# Antibody edits against a clostridial cupin domain-containing protein

Target, a cupin domain-containing protein from Clostridia (residues unprefixed): MSIHDLGSFPVDWKEARKTGEFTKVTDETSLKVVSGDKTPVLLSFRASSDCVHMGDMVIPAGGVGPRQTEYDTHKGDAVFYVSKGTVTFLLPKTHDVYEVHEKEYVFIPENTQYKCINYASAVAKVIFIIAPEL

Starting Fv (heavy chain H:, light chain L:, each numbered sequentially): VH: EVQLVQSGGGLVKPGGSLRLSCAASGITFKISIMSWVRQAPGKGLEWVSVIYYGDGTYYADSVKGRFTISRDNSKNTLYLQMNSLRAEDTAVYYCARLFINYDYYVWFDYWGQGTLVTVSS VL: DIQMTQSPSSLSASVGDRVTITCRASQSIDKNLNWYQQKPGKAPKLLIYAASSLQSGVPSRFSGSGSETEFTLTISSLHPDDFATYYCQQGYGFLDWTFGQGTKVEIK

This is the structural model for those sequences.
Amino acid sequence: MSIHDLGSFPVDWKEARKTGEFTKVTDETSLKVVSGDKTPVLLSFRASSDCVHMGDMVIPAGGVGPRQTEYDTHKGDAVFYVSKGTVTFLLPKTHDVYEVHEKEYVFIPENTQYKCINYASAVAKVIFIIAPEL
Amino acid sequence: EVQLVQSGGGLVKPGGSLRLSCAASGITFKISIMSWVRQAPGKGLEWVSVIYYGDGTYYADSVKGRFTISRDNSKNTLYLQMNSLRAEDTAVYYCARLFINYDYYVWFDYWGQGTLVTVSS
Amino acid sequence: DIQMTQSPSSLSASVGDRVTITCRASQSIDKNLNWYQQKPGKAPKLLIYAASSLQSGVPSRFSGSGSETEFTLTISSLHPDDFATYYCQQGYGFLDWTFGQGTKVEIK
């Protein structure tokens, strides 16, 4: 089951657009997805529509995200904000390596492969915004 | 009111199989992180298995390959299929909801009443 | 796996006593430590999460403290309802959670 199949959850964006009602997203309503075997990464999806996707990623010490065995890519542009810790972003096509510290951002254009690694000894937290498509 | 109601325990011989059930109400089950925790007679608590959204499953080493956690979201029911049972699997099995808050602290906030599984000749 | 060691294994106390239970982790777990109460024949009940946060509905005589590897559960004045077994549990990461061996609090 793909995250793109979620349609009406955690936010029913089609209904929200029809009614104009705001929706508060809480921990109770957020989707929590894990990836990996020994040091899994937790992905929490806070809001998702057909044109914007927002959530956060927790990477334990030594963890690799979002997927452990593959470089990830999105059809949309991605912005990652490190809210706790330090995360290293690897961009294999350009051979770029970015060490992104707490309160720093990285922009990754659509269709660009990347991998993020927590080489530090403490947990890292990353907020992501991806638009228009995952 | 959150309720986790368990069923399916009993007496089974070594090498046998048993399936435990845990029916949930009062929570949004399909997005809940559900877990099994066991307690051998007179002993402490031991985590057994967890199931996340999208059916990401993890197991304690002691049960890996023998136990399978699953769920049916249409019935709000969690399952534990236990195969190749051993005497050391004798325990009260609890289902529990795992909660992870926005700061990523993790705890078990709701527990079922427990189901005794006895594995003996 | 992260090993959790509780001390003492059991204790005898009178109503009104201050009770302190300690829990040591085999590695730093930051504040990822929870406390549970269990009475005979019943499921565990969450008391404290994230080392020091009191669960809703739990009396204020229960408190937790500590970080990294050393943690303490304190009952400031023991009530008859508090005679039970107490477990610490590390909540570090997203699998392989472990519990301390338990501390039985008995009436003197």

Every structure and binding outcome here is computed, and none comes from a measurement.

## H:Y53W

H:Y53, in CDR-H2, rests against target L6 and L31. With tryptophan there, predicted affinity is far lower than for the starting design, which remains the baseline. The mutant has no reliably placed complex, perhaps because the larger ring does not fit.

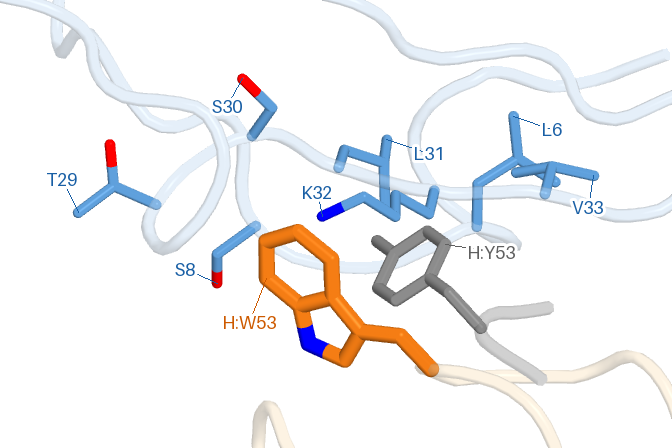
H:Y53W near target L6, L31 and K32, with the old side chain gray, the new one orange and target residues blue. Only one of the repeated predictions is pictured each time, with dashes for its possible hydrogen bonds; the text follows the consensus of the predictions, so the two can differ.

## H:Y58R + H:Y102F + L:F94D

H:Y58 touches V34, D37 and P40 and hydrogen-bonds to the G36 backbone. H:Y102 meets D27 through packing and a backbone hydrogen bond, while L:F94 covers P40, L42, V58 and P60. The calculation strongly disfavors the mutant and leaves its placement uncertain. Putting charges against largely nonpolar surfaces is a plausible cause.

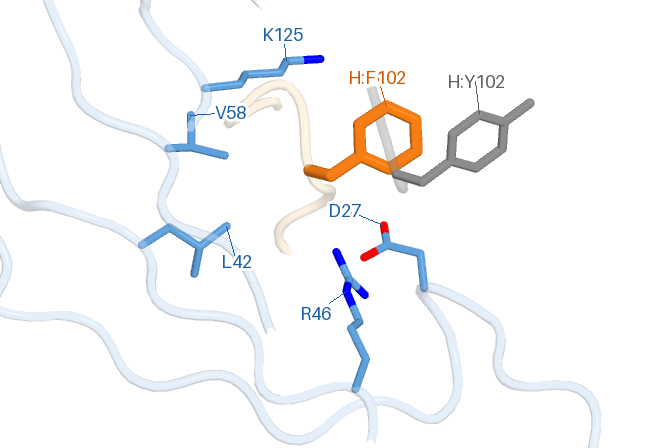
H:Y102F beside target D27, L42 and R46.

## H:Y52M + H:Y53W + H:I100L

H:Y52 contacts V34, H:Y53 contacts L6 and L31, and H:I100 in CDR-H3 lies against K32 and L42. This mutant ranks far worse than the baseline, with no dependable binding geometry. H:Y53W alone could explain that, so little is learned about its companions.

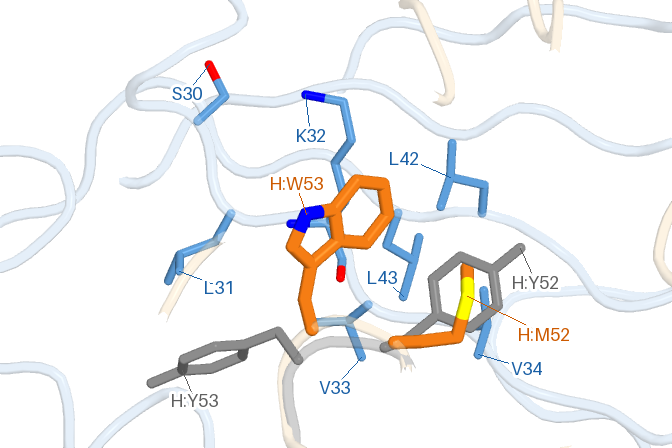
H:Y53W + H:Y52M overlaid on the baseline pose, near target L31, K32 and V34.

## H:Y104N + L:F94G

H:Y104 packs against L42, D56, V58 and K125 and hydrogen-bonds to D56. L:F94, in CDR-L3, shares L42 and V58 with it. Replacing both is predicted to be very harmful. No clear pose emerges, and losing both rings probably leaves this hydrophobic patch poorly covered.

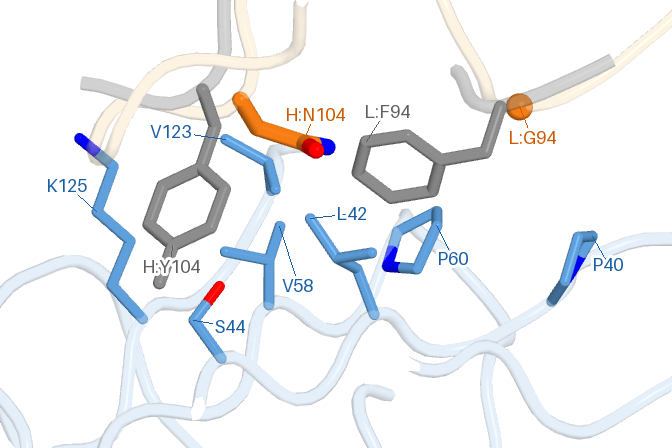
H:Y104N + L:F94G overlaid on the baseline pose, near target L42, V58 and K125.

## H:Y102D

H:Y102, in CDR-H3, lies against D27 and makes a backbone hydrogen bond to it. Aspartate is predicted to be harmless but no improvement, so the baseline stands. H:D102 loses that bond and forms a salt bridge with R46, while H:I100 gains a backbone hydrogen bond to K32. Repulsion from nearby D27 may offset these gains.

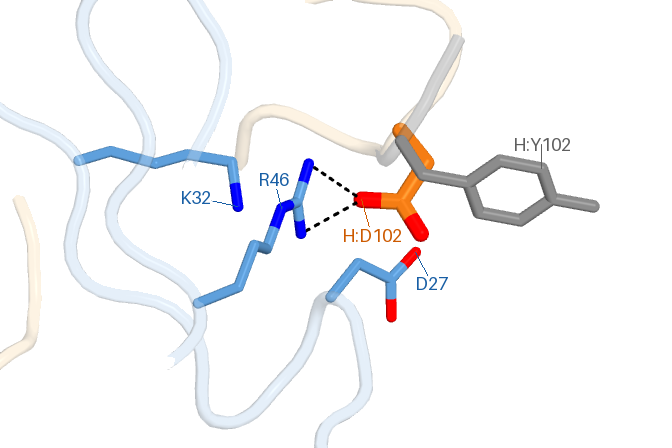
H:Y102D with target D27, K32 and R46.

## H:I31P + H:I100P + H:Y104S

H:I31, in CDR-H1, contacts F9, T29 and L31. H:I100 meets K32 and L42, and H:Y104 covers the patch around V58. The mutant is far inferior by the score and cannot be placed reliably. The prolines may distort their loops, and serine offers little packing surface, but these effects cannot be separated.

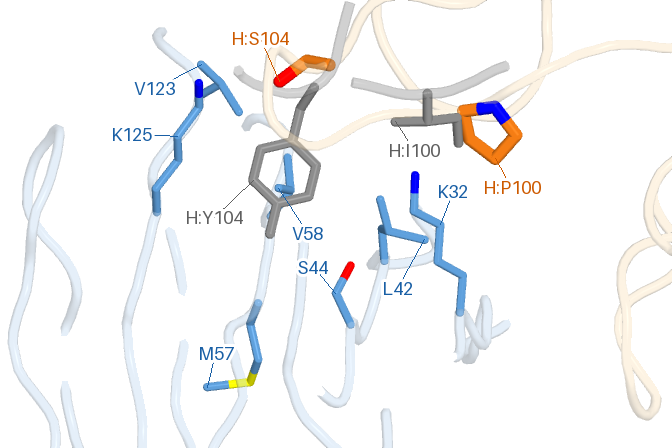
H:Y104S + H:I100P near target K32, L42 and V58.

## H:N101D + H:Y104M

H:N101 only grazes D27, whereas H:Y104 packs broadly and hydrogen-bonds to D56. Predicted affinity is lower for the mutant, and its pose is uncertain. Aspartate may be repelled by D27, and methionine cannot reproduce the tyrosine's hydrogen bond.

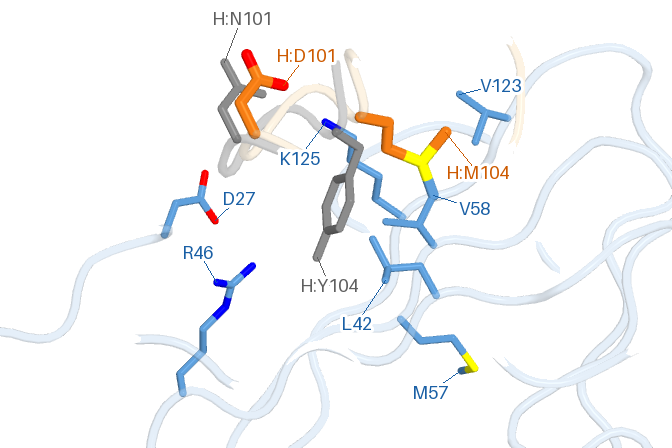
H:Y104M + H:N101D near target D27, V58 and K125.

## H:T28I

H:T28, in CDR-H1, has no consistent contact with the target. The isoleucine mutant ranks better and becomes the baseline. Both H:I28 and H:K30 now lean on F9, suggesting that this aromatic ring rewards added nonpolar cover. Elsewhere, H:I100 gains a backbone hydrogen bond to K32, L:F94 reaches V34, and H:Y58 leaves D37.

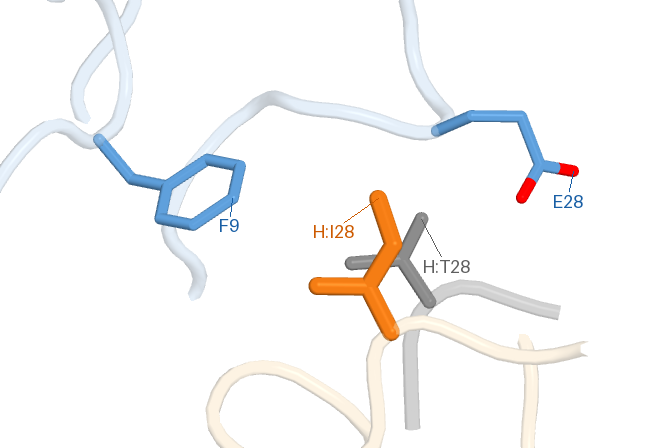
H:T28I beside target F9 and E28.

## H:I28F + H:I100K

The new H:I28 touches F9, and H:I100 sits against K32 and L42 with a backbone hydrogen bond to K32. The pair of edits is strongly disfavored by the calculation, which finds no trustworthy pose. A lysine beside target K32 could be repelled, although crowding by phenylalanine is also possible.

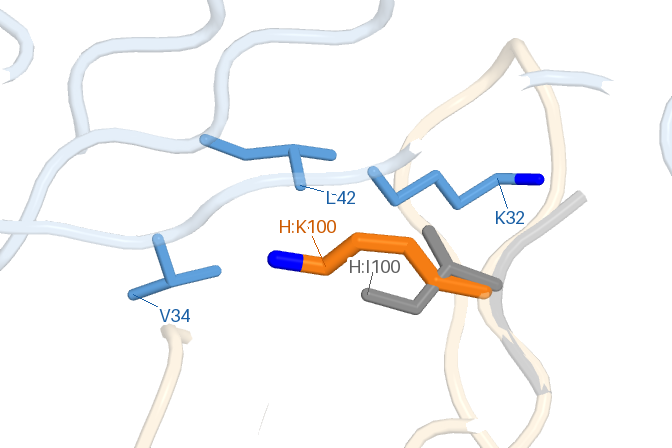
H:I100K overlaid on the baseline pose, near target K32, V34 and L42.

## H:Y102R

In the baseline, H:Y102 contacts D27 and R46, with a backbone hydrogen bond to D27. Arginine gives higher predicted affinity and is carried forward. It preserves the packing and hydrogen bond with D27 and adds a salt bridge, though H:I100 loses its hydrogen bond to K32. Complementing the charge of D27 likely explains why arginine helps where aspartate does not.

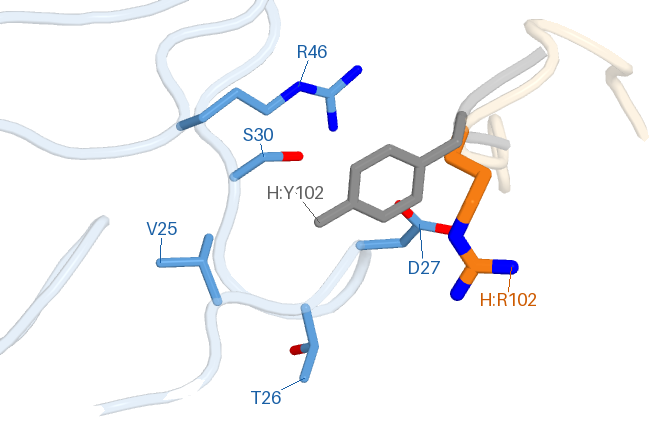
H:Y102R with target D27, S30 and R46.

## H:Y104D + L:L95Y

H:Y104 still contacts L42, D56, V58 and K125, while L:L95 in CDR-L3 touches P40. The calculation favors this mutant, making it the baseline. H:D104 forms a salt bridge with K125, and H:D103 gains a backbone hydrogen bond to the same lysine. L:Y95 keeps P40, packs against K38 and hydrogen-bonds to its backbone. Together these gains seem to outweigh placing H:D104 near the like-charged D56, but neither edit is tested alone.

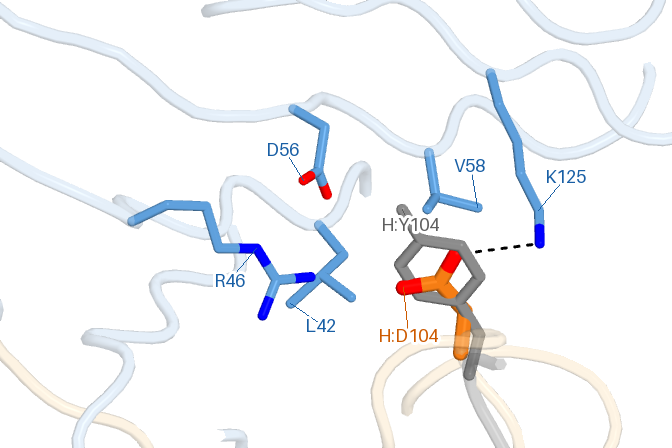
H:Y104D among target D56, V58 and K125.

## H:I100L + L:F94Y

H:I100 contacts K32 and L42, and L:F94 spans V34, L42, V58 and P60. The mutant is inferior by the score. Leucine keeps its neighbors and adds a backbone hydrogen bond to K32, while tyrosine trades V58 and P60 for P40. The cost may lie elsewhere, since H:Y58 leaves P40 and H:D103 loses its bond to K125, or in bringing a hydroxyl to a nonpolar patch.

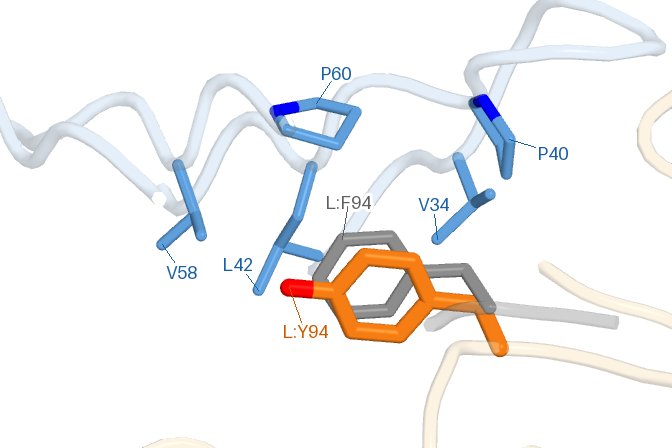
L:F94Y near target V34, P40 and L42.

## H:I33V + L:G93T + L:F94L

H:I33 in CDR-H1 touches K32, L:G93 has no lasting target contact, and L:F94 covers V34, L42, V58 and P60. The combination is predicted to be helpful, and all three edits join the baseline. H:V33 retains K32, L:T93 stays off the target, and L:L94 contacts V34, P40 and L42. L:Y95 shifts from K38 to D37 and H:Y58 leaves P40, while H:Y53 gains target V33 and a backbone-to-backbone hydrogen bond with K32. Since L:Y94 reaches the same residues as L:L94, the benefit may come from this wider resettling.

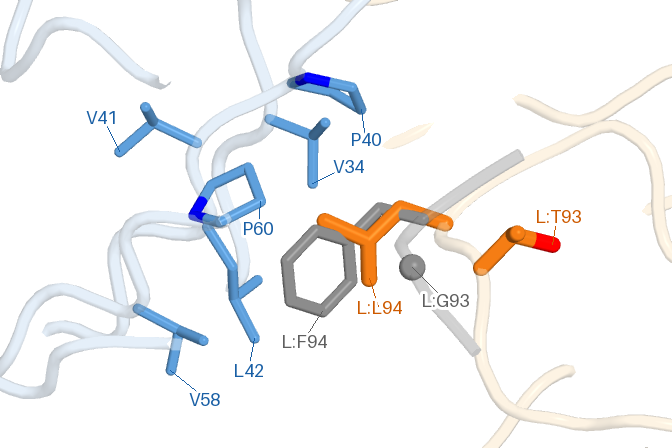
L:F94L + L:G93T near target V34, P40 and L42.

## H:Y53R

H:Y53 now nestles among M1, L6, L31 and V33, its backbone bonded to that of K32. With arginine, the design ranks far worse and lacks a credible pose. Taken with the tryptophan result, this suggests a hydrophobic site that accepts neither charge nor a bulkier ring.

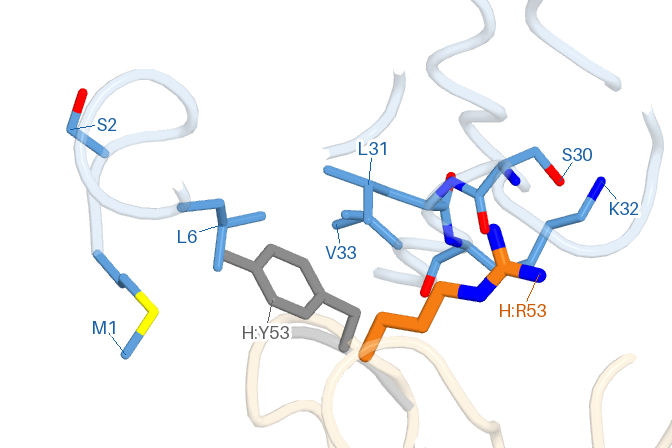
H:Y53R overlaid on the baseline pose, near target M1, L6, L31 and V33.

## H:Y52F

H:Y52, in CDR-H2, rests on V34, and the edit removes only its hydroxyl. Predicted affinity is far lower. Phenylalanine still touches V34, and H:K30 and H:Y53 gain polar contacts with D5. However, H:D103 loses its bond to K125, L:L94 leaves V34, and L:Y95 stops packing against D37. The antibody may shift, but the local contacts do not explain why the hydroxyl matters.

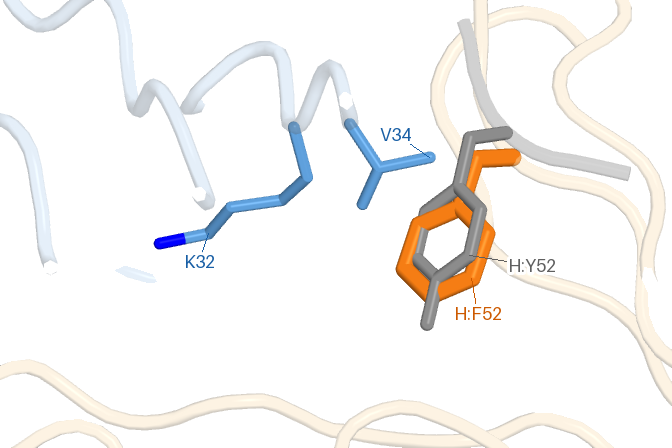
H:Y52F beside target K32 and V34.

## H:Y58D + L:Y95L

H:Y58 contacts V34 and hydrogen-bonds to the G36 backbone. L:Y95 lies against D37 and P40 and bonds to the D37 backbone. The mutant is predicted to be very harmful, with no well-defined complex, and the baseline is kept. It probably loses both holds on this target loop, and the new aspartate may also repel D37.

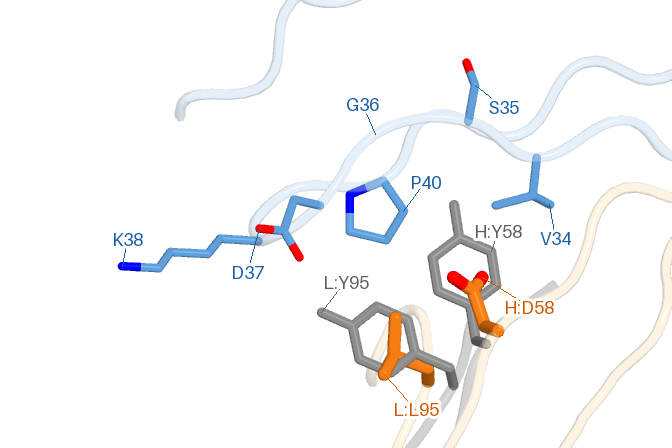
L:Y95L + H:Y58D overlaid on the baseline pose, near target V34, G36, D37 and P40.

## The final design and what the predictions favor

The best design carries H:T28I + H:I33V + H:Y102R + H:Y104D + L:G93T + L:F94L + L:L95Y. It ranks far better than the start, and its interface is confidently predicted.

Final sequence: VH: EVQLVQSGGGLVKPGGSLRLSCAASGIIFKISVMSWVRQAPGKGLEWVSVIYYGDGTYYADSVKGRFTISRDNSKNTLYLQMNSLRAEDTAVYYCARLFINRDDYVWFDYWGQGTLVTVSS VL: DIQMTQSPSSLSASVGDRVTITCRASQSIDKNLNWYQQKPGKAPKLLIYAASSLQSGVPSRFSGSGSETEFTLTISSLHPDDFATYYCQQGYTLYDWTFGQGTKVEIK

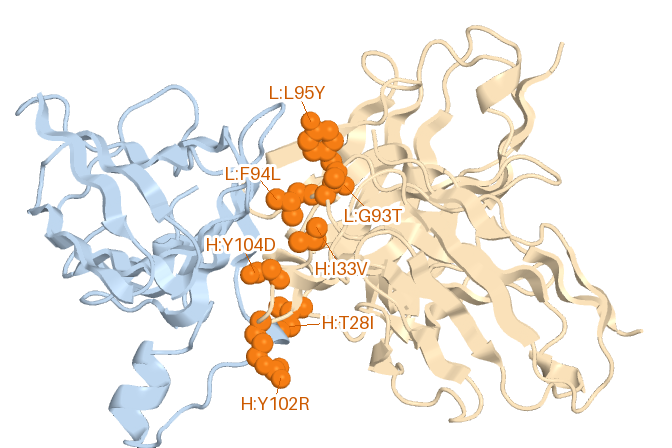
The final complex, with the target pale blue, the binder pale orange and side chains that differ from the start as orange spheres.

The predictions favor nonpolar cover on the target's hydrophobic patches: H:I28 and H:I31 at F9, H:Y53 at L6 and L31, and H:I100 and L:L94 around L42. They prefer tyrosine at H:52, against V34, and the best design uses tyrosines at H:58 and L:95 to hydrogen-bond to the backbone of G36 and D37.

Charges are favored where they meet an opposite charge, as with H:R97 at E28, H:R102 at D27 and H:D104 at K125. The gains from H:I28 and H:R102 are the clearest, because each is tested alone.

The calculations argue against tryptophan or arginine at H:53 and phenylalanine at H:52. Less certainly, since the evidence comes from combined edits, they disfavor charges at H:58, H:100 and L:94, prolines at H:31 and H:100, and removing the H:104 ring without supplying a new interaction.